A phenylalanine set in a strand, among leucines, methionines and a fringe of basic side chains, marks the site considered here. It belongs to the target, an RTX toxin-activating lysine-acyltransferase from Paracoccaceae.

Target sequence: MNNPAKTPIDPEFPSPEKLRAYGDFVFLALRSPHHRQMNMTGLEQAFDAPISLGQFRIFRFDDIPRGLFTWAYLGPEAEHRLVGGQSLRPQDWRSGEHLWLIDLIAPYPGLIRGMSRWIMQKGNFAKRDFYFRRVKDGDKTRRILHVDLDHPTKKARMLSNRDFPG

Starting sequence of the 83-residue minibinder: MSEKLKELKKLSDEELAEYLNEKFGDYAKIRIEDVEKDEDDEDIVVFSIEFPPDVSDDQAFEAIEELFYNYLDSGSFSLEPDE

The predicted pose of the binder on its target:
Amino acid sequence: MNNPAKTPIDPEFPSPEKLRAYGDFVFLALRSPHHRQMNMTGLEQAFDAPISLGQFRIFRFDDIPRGLFTWAYLGPEAEHRLVGGQSLRPQDWRSGEHLWLIDLIAPYPGLIRGMSRWIMQKGNFAKRDFYFRRVKDGDKTRRILHVDLDHPTKKARMLSNRDFPG
Amino acid sequence: MSEKLKELKKLSDEELAEYLNEKFGDYAKIRIEDVEKDEDDEDIVVFSIEFPPDVSDDQAFEAIEELFYNYLDSGSFSLEPDE
Repeated sequence: MNNPAKTPIDPEFPSPEKLRAYGDFVFLALRSPHHRQMNMTGLEQAFDAPISLGQFRIFRFDDIPRGLFTWAYLGPEAEHRLVGGQSLRPQDWRSGEHLWLIDLIAPYPGLIRGMSRWIMQKGNFAKRDFYFRRVKDGDKTRRILHVDLDHPTKKARMLSNRDFPG
Repeated sequence: MSEKLKELKKLSDEELAEYLNEKFGDYAKIRIEDVEKDEDDEDIVVFSIEFPPDVSDDQAFEAIEELFYNYLDSGSFSLEPDE
């Protein structure tokens, strides 16, 4: 039996790498007006699964984290809950085949455009397509963008909650 | 925050679709596919961005990147401060 390099939840025996990732995430979250208001439960719900699964990318400048984003692979039921405003459960983060950009923290000038370009380059973040959800009031879905890097004409589409019935 | 970003954040979905069609109309078409209601009884416009086959992937992705950048104003994303 292979011991996976990514053990999603082992709260009592974190690796040094997992602890460092938490530090990097919190460093950036404190510099984000939205993220700095999260309580510890919110931090756990937002950060623990992607850190444990390695479903994040940190952009560093001089060894200092300057931006990050997280992603999940969602099935239909997890998508329905997410667009309805519910937080992802740990098991949701790898519940299906649809790639979703979940969180992005880039509190420094100039970096978010570079991160966007990196994400949009085929083969970096997505091989074909991904979904992105914009929220209002902290948790309600405002817009859903679907980017399909291989679609012959409709490479981007703005969707609604009705596209994710469960 | 730039004046452009402030203006984009205030647009309805229909106004956004019109803006994008005007901004990128040389090589992109915005097609309105549906108008729906969200849980707050406000309009959501379902639309797509279409690029003719002779537009390079790089050009298409630059346009989508601009949309993506201008709409990274959720609680989960930080927008670049004004410069």

All structures here are models, and the effects on binding are estimates drawn from them that no experiment has checked. Each mutant carries changes to the binder and is compared with the reference, the best design up to that point. The first reference is the starting design, which the modeling cannot place reliably on the target.

## Positions 49 and 74

What does I49L+S74P do to the starting design? Predicted affinity is essentially unchanged, and the reference stays. The changes reshape a hydrophobic side chain in the binder's second strand and stiffen a loop. Neither design has a dependable placement, so there are no contacts to compare.

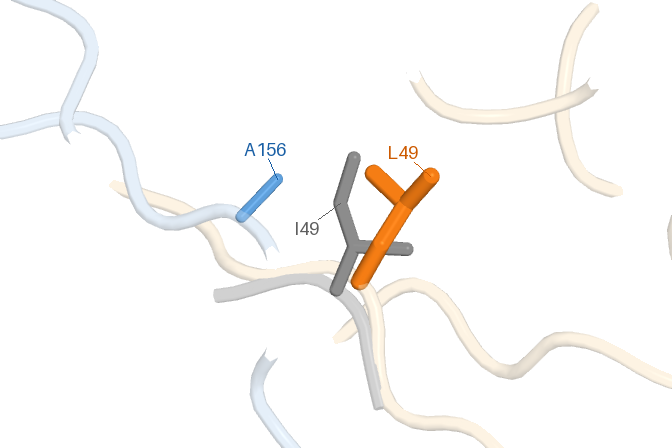
I49L near target A156, with the old side chain in gray, the new one in orange and the target in blue. Only one of the repeated predictions is pictured each time, with dashes for its possible hydrogen bonds; a bond that most other predictions lack is treated as absent in the text.

## Positions 43 and 75

How does the binder respond to D43T+G75A? Computed binding goes up, and this mutant becomes the reference. The binder now takes a definite position, although neither T43 in the second strand nor A75 in a loop keeps steady contact with the target. The benefit may be indirect, since threonine suits strands and alanine restricts a backbone more than glycine does.

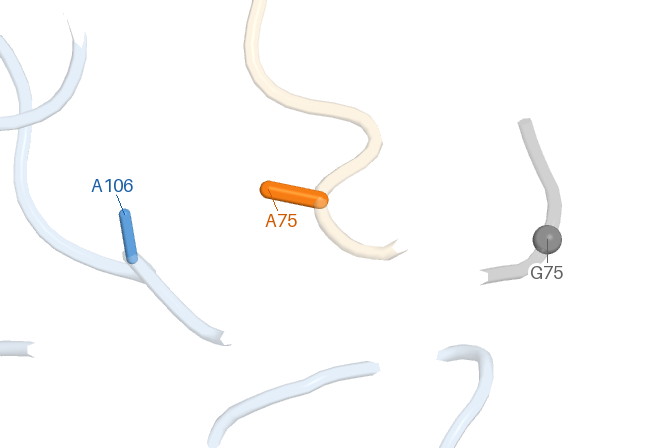
G75A near target A106, with the two binders superimposed.

## Positions 53 and 72

What happens with P53R+L72F? Predicted affinity decreases sharply, and the mutant is dropped. In the reference, loop residue P53 makes no lasting contact, while L72 in the third helix rests against target I112 and F132. The mutant has no reliable placement. A phenyl ring may crowd that hydrophobic patch, or removing the proline may loosen the loop.

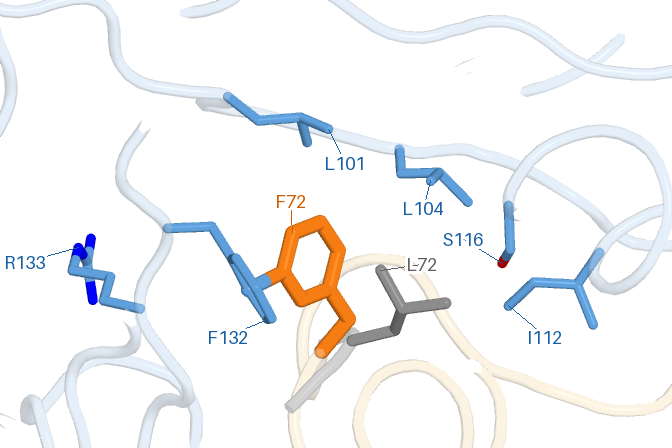
L72F with target L101, L104, I112, S116 and F132.

## Positions 60 and 76

Does A60G+S76R alter binding? It is expected to reduce affinity and is set aside. Neither original residue touches the target steadily, yet the mutant loses its defined position, so the contacts offer no explanation. Glycine could weaken the third helix, and arginine in the later loop adds positive charge against an already basic site.

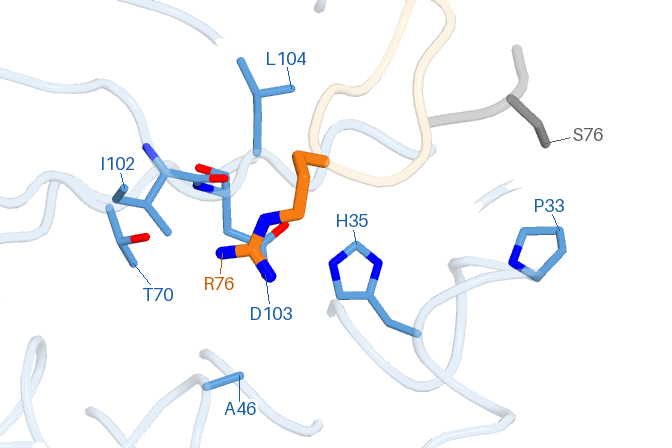
S76R in superimposed designs, near target P33, H35, I102, D103 and L104.

## Positions 60, 71 and 73

What comes of A60V+Y71Q+D73N, all in the third helix? Predicted affinity increases greatly, making this the new reference. V60 reaches target K155, which alanine did not. Q71 keeps the tyrosine's contacts with target F132, R143 and M158 but gives up I144 and L145, and N73 grazes target I112 instead of F132 and V135.

Elsewhere, binder F61 moves from target L149 to M120, and binder F51 loses a backbone hydrogen bond to target T153. The helix may be seated better, but no single change can take the credit.

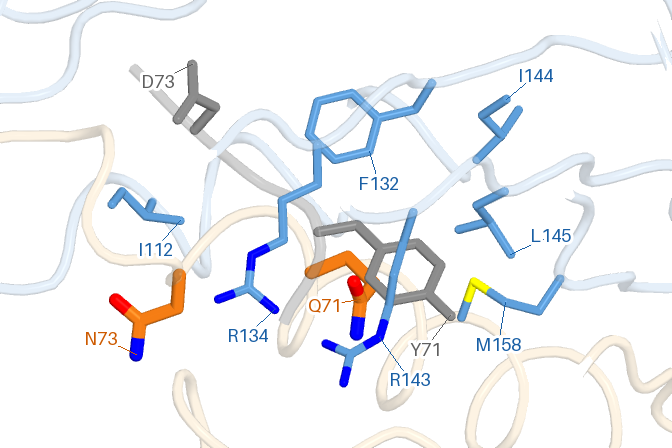
Y71Q+D73N with target I112, F132, R143, I144, L145 and M158.

## Positions 75 and 80

What is the effect of the loop changes A75D+E80S? They are predicted to be helpful, and both are carried forward. D75 brushes target S32, P33 and H34, where alanine had no steady partner, and position 80 has none before or after. Such light contacts do little to explain the gain.

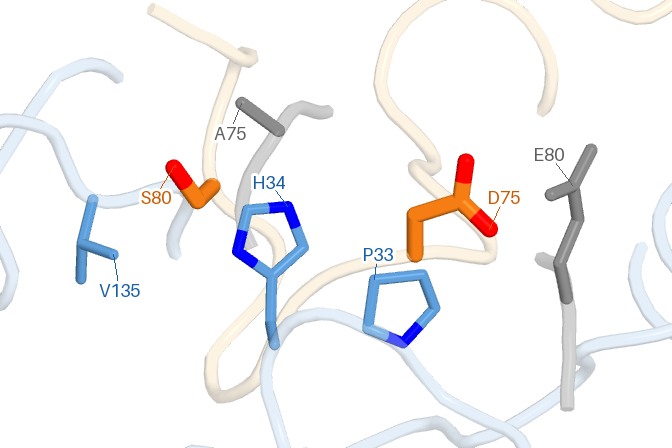
A75D+E80S in superimposed binders, near target P33, H34 and V135.

## Positions 49, 64 and 79

How does I49L+I64V+L79V compare? Computed binding goes up, and the mutant takes over as the reference. The binder shifts on the target. L49 keeps its backbone hydrogen bond to target A156 and adds one to K155, extending the pairing between strands. In the helix, V64 loses target K155 but still meets M120, V147, L149 and A156.

Loop residue 79 leaves target R133 for L104 and I112, more natural partners for a hydrophobic side chain. The gain belongs to the three changes together.

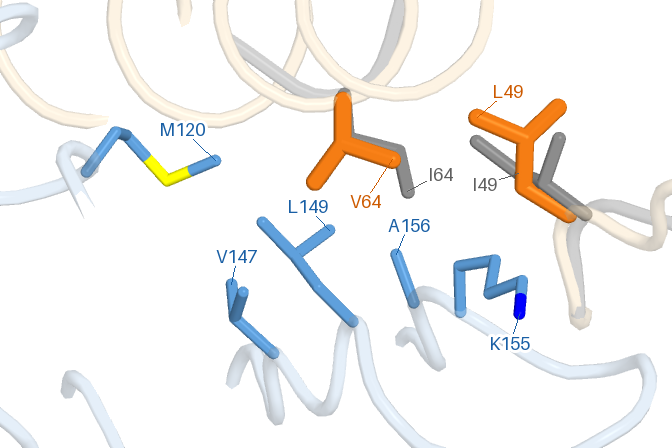
I64V+I49L with target M120, V147, L149, K155 and A156.

## Positions 46 and 68

What follows from V46E+F68W? Predicted affinity decreases, so the reference holds. F68, in the third helix, fills a pocket lined by target L101, S116, I119, M120, F130, F132 and L145. Tryptophan gains a hydrogen bond to S116 but loses I119 and M120, suggesting a poorer fit.

Strand residue E46 keeps the valine's contact with target L159 and adds hydrogen bonds to S160, but brings its negative charge near D163. Extra hydrogen bonds need not mean a better design.

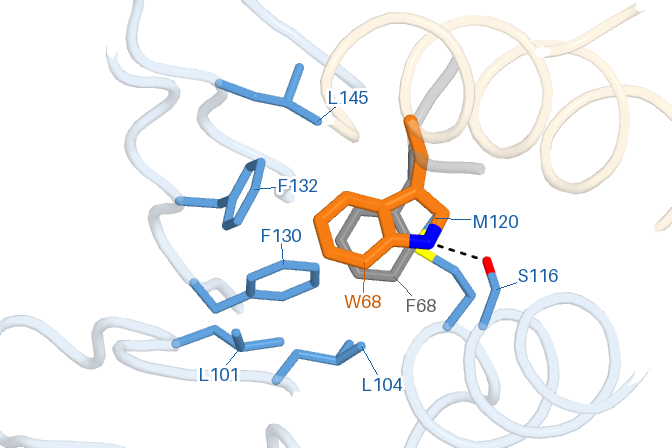
F68W with target L101, S116, M120, F130, F132 and L145.

## Positions 39, 66 and 68

Where does E39Y+E66Y+F68M leave the design? Computed binding goes down steeply, and none of the changes is kept. E39 in a loop and E66 in the helix form salt bridges with target K140 and R113, whereas the tyrosines find no steady partners. M68 stays in the pocket but no longer reaches target L101 or S116. Lost charge pairing and a less completely filled pocket could both contribute.

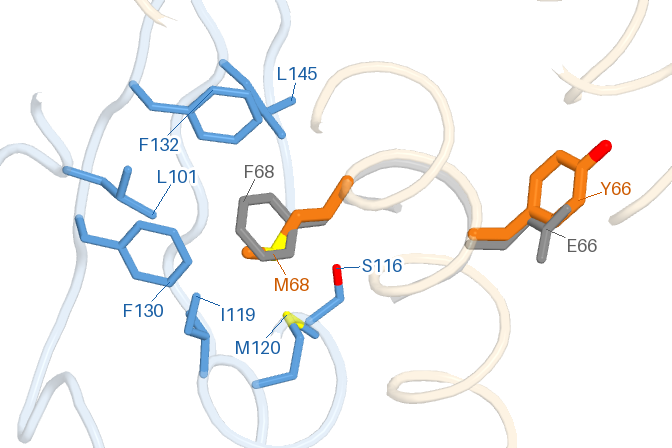
F68M+E66Y with target L101, S116, I119, M120, F130, F132 and L145.

## Positions 13 and 50

What about D13E+E50A? The pair is predicted to be harmful and is discarded. In the second helix, E13 preserves the aspartate's contact and salt bridge with target R143. In the second strand, E50 lies along target K154, while alanine only skims T153 and K154. Losing a long acidic side chain beside a lysine is the more visible cost, though the two changes are not tested separately.

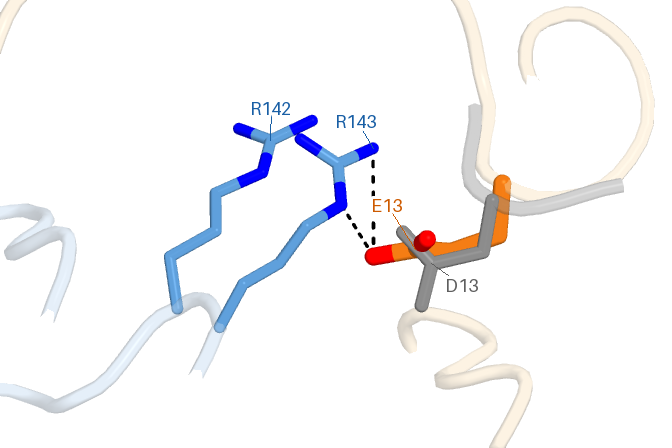
D13E with target R142 and R143.

## Positions 33, 49 and 51

How does the binder fare with E33M+L49V+F51V? Predicted affinity decreases by a wide margin, leaving the reference in place. E33, in the first strand, forms salt bridges with target K154 and R157, but methionine merely grazes K154. V49 and V51 retain the backbone hydrogen bonds to target T153, K155 and A156. The missing charge is a plausible cause, although the smaller side chains may also weaken the binder's own core.

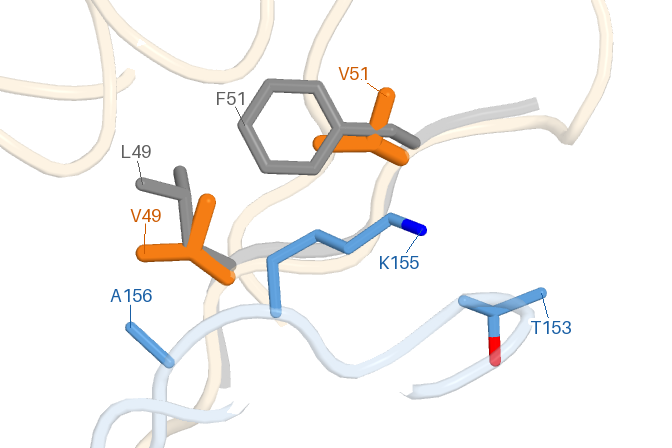
L49V+F51V with target T153, K155 and A156.

## Positions 68 and 71

What does the helix pair F68L+Q71R bring? It is expected to reduce affinity substantially and is not retained. Of the phenylalanine's pocket contacts, leucine keeps only target M120 and F132. Q71 lies against target F132, R134 and M158 and hydrogen bonds to R134, while arginine holds none of these, perhaps repelled by R134. The binder also shifts, and its D40 loses a salt bridge to target K136.

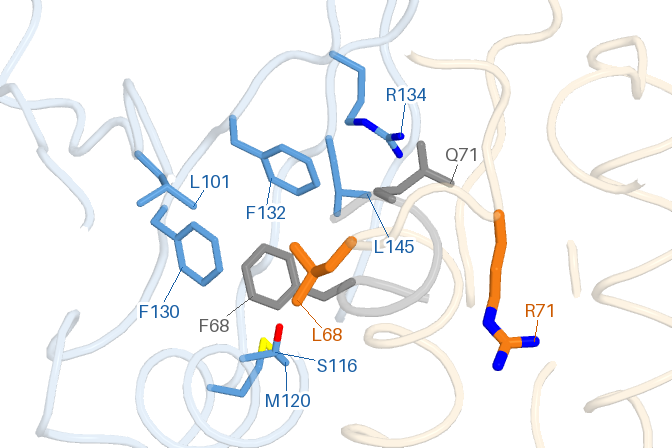
F68L+Q71R with target L101, S116, M120, F130, F132, R134 and L145.

## Positions 45 and 76

Does V45I+S76N make a difference? Computed binding stays about level, and the reference is unchanged. Strand residue 45 only brushes target M158, whether valine or isoleucine. In the loop, N76 sits more firmly against target V135 than serine does, but closer contact here brings no evident reward.

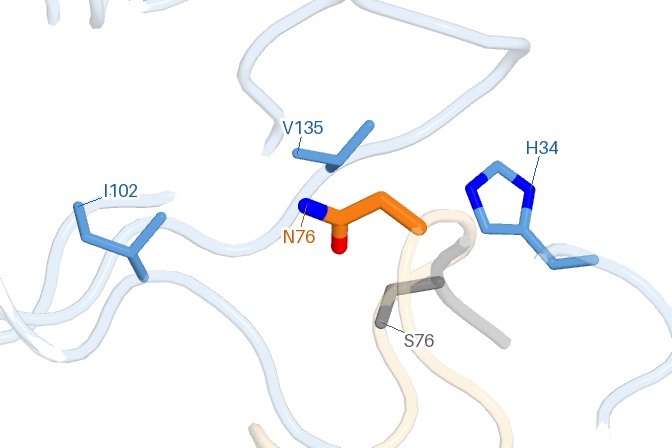
S76N in superimposed binders, near target H34, I102 and V135.

## Positions 50, 64 and 77

What results from E50D+V64A+F77S? Computed binding goes down, and the mutant is passed over. All three side chains shrink. D50 keeps its charge but only skims target T153 and K154, so reach may matter here, as E50A also suggests. A64 loses target V147 and loosens against M120, L149 and A156. In the loop, the ring resting on target H34 gives way to a serine with faint contacts. The cost may be spread over all three.

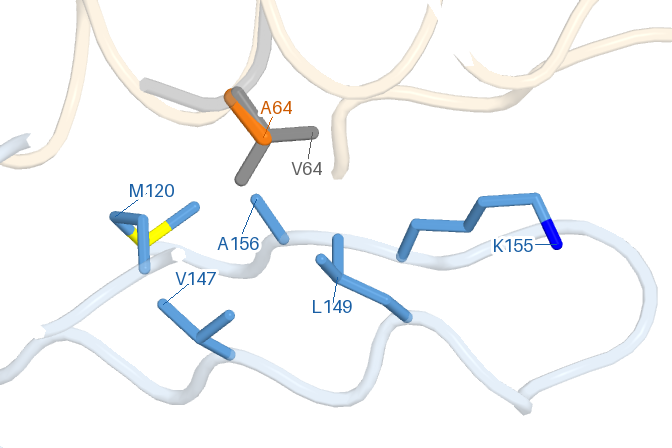
V64A with target M120, V147, L149, K155 and A156.

## Positions 70 and 76

How does N70A+S76N affect the interface? It is predicted to be harmless but offers no advantage, so the reference remains. A70 in the helix grazes target R134, where asparagine had no steady contact. N76 settles against target H34 and V135, and binder S74 and D75 gain hydrogen bonds to the V135 backbone. Again, added contact along this loop does not register in the prediction.

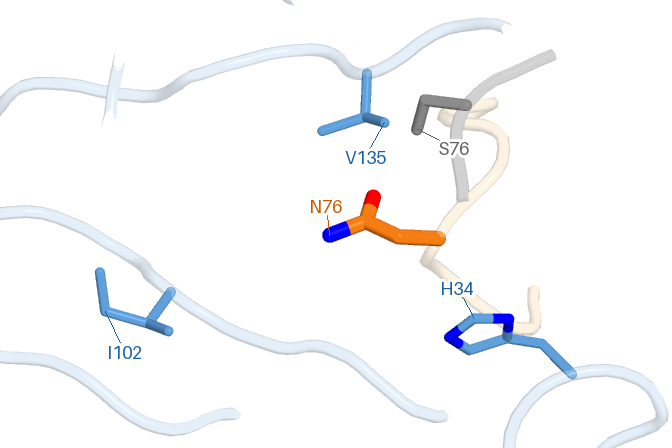
S76N in superimposed binders, with target H34, I102 and V135.

## Positions 44, 67 and 68

What is the result of I44E+L67P+F68R? Predicted affinity decreases drastically, and the mutant is rejected. In the reference, strand residue I44 lies against target R143, L67 meets target L145, and F68 occupies the pocket. The mutant cannot be placed reliably. Proline tends to break a helix and arginine is costly to bury among hydrophobic groups, so either might be enough.

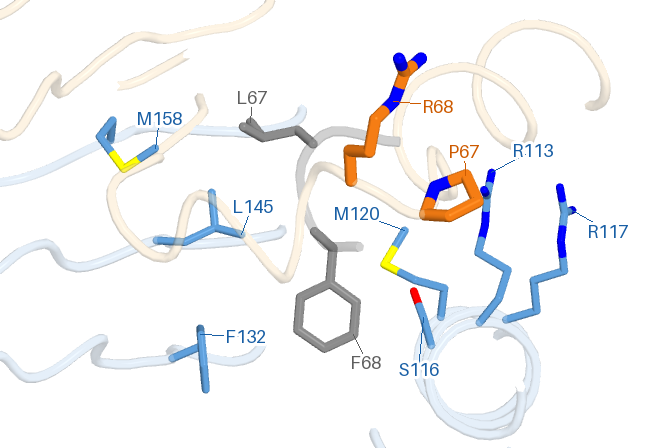
F68R+L67P in superimposed designs, with target R113, S116, M120, F132 and L145.

## Positions 4 and 45

What does K4L+V45I do? Predicted affinity holds roughly steady, and the reference stands. Position 4, in the first helix, has no steady target contact with either side chain, and I45 brushes target M158 just as valine does. Binder V79 loses target I112 without apparent penalty, so that contact seems dispensable.

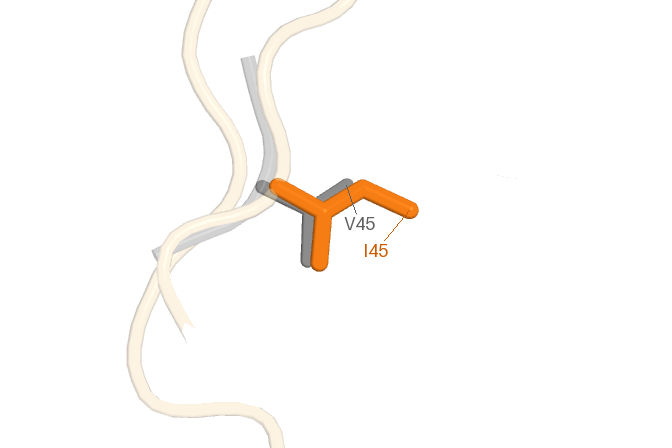
V45I, with no target residue close enough to be drawn.

## What this target wants

The best design overall is the I49L+I64V+L79V mutant, with far higher predicted affinity than the start. It also carries D43T, A60V, Y71Q, D73N, G75D (by way of alanine) and E80S.

Final sequence: MSEKLKELKKLSDEELAEYLNEKFGDYAKIRIEDVEKDEDDETIVVFSLEFPPDVSDDQVFEAVEELFYNQLNSDSFSVSPDE

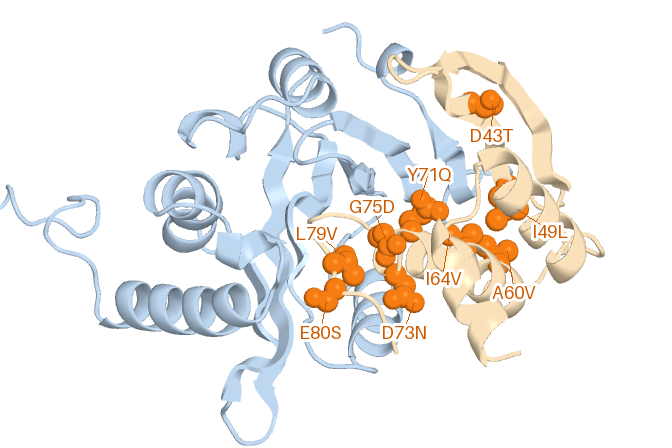
The whole final complex, with the target in pale blue, the binder in pale orange and the side chains that differ from the start as orange spheres.

The predictions favor an intact third helix that places F68 in the hydrophobic pocket around target F132, supported by aliphatic V64, L67 and L72, with a neutral, polar Q71 beside target R134. Every mutant replacing F68 fares worse, though each also carries other changes. Alongside the helix, binder residues 47, 49 and 51 pair their backbone with the target stretch from T153 to M158.

Around this core, the models favor acidic side chains facing the target's basic ones: E33 with K154 and R157, E39 with K140, E50 with K154, and E65 and E66 with R113. Modest changes at binder positions 4, 45, 70 and 76 matter little. The predictions argue against removing those acids, shrinking position 64 to alanine, enlarging position 72, or putting proline or a buried charge into the binding helix.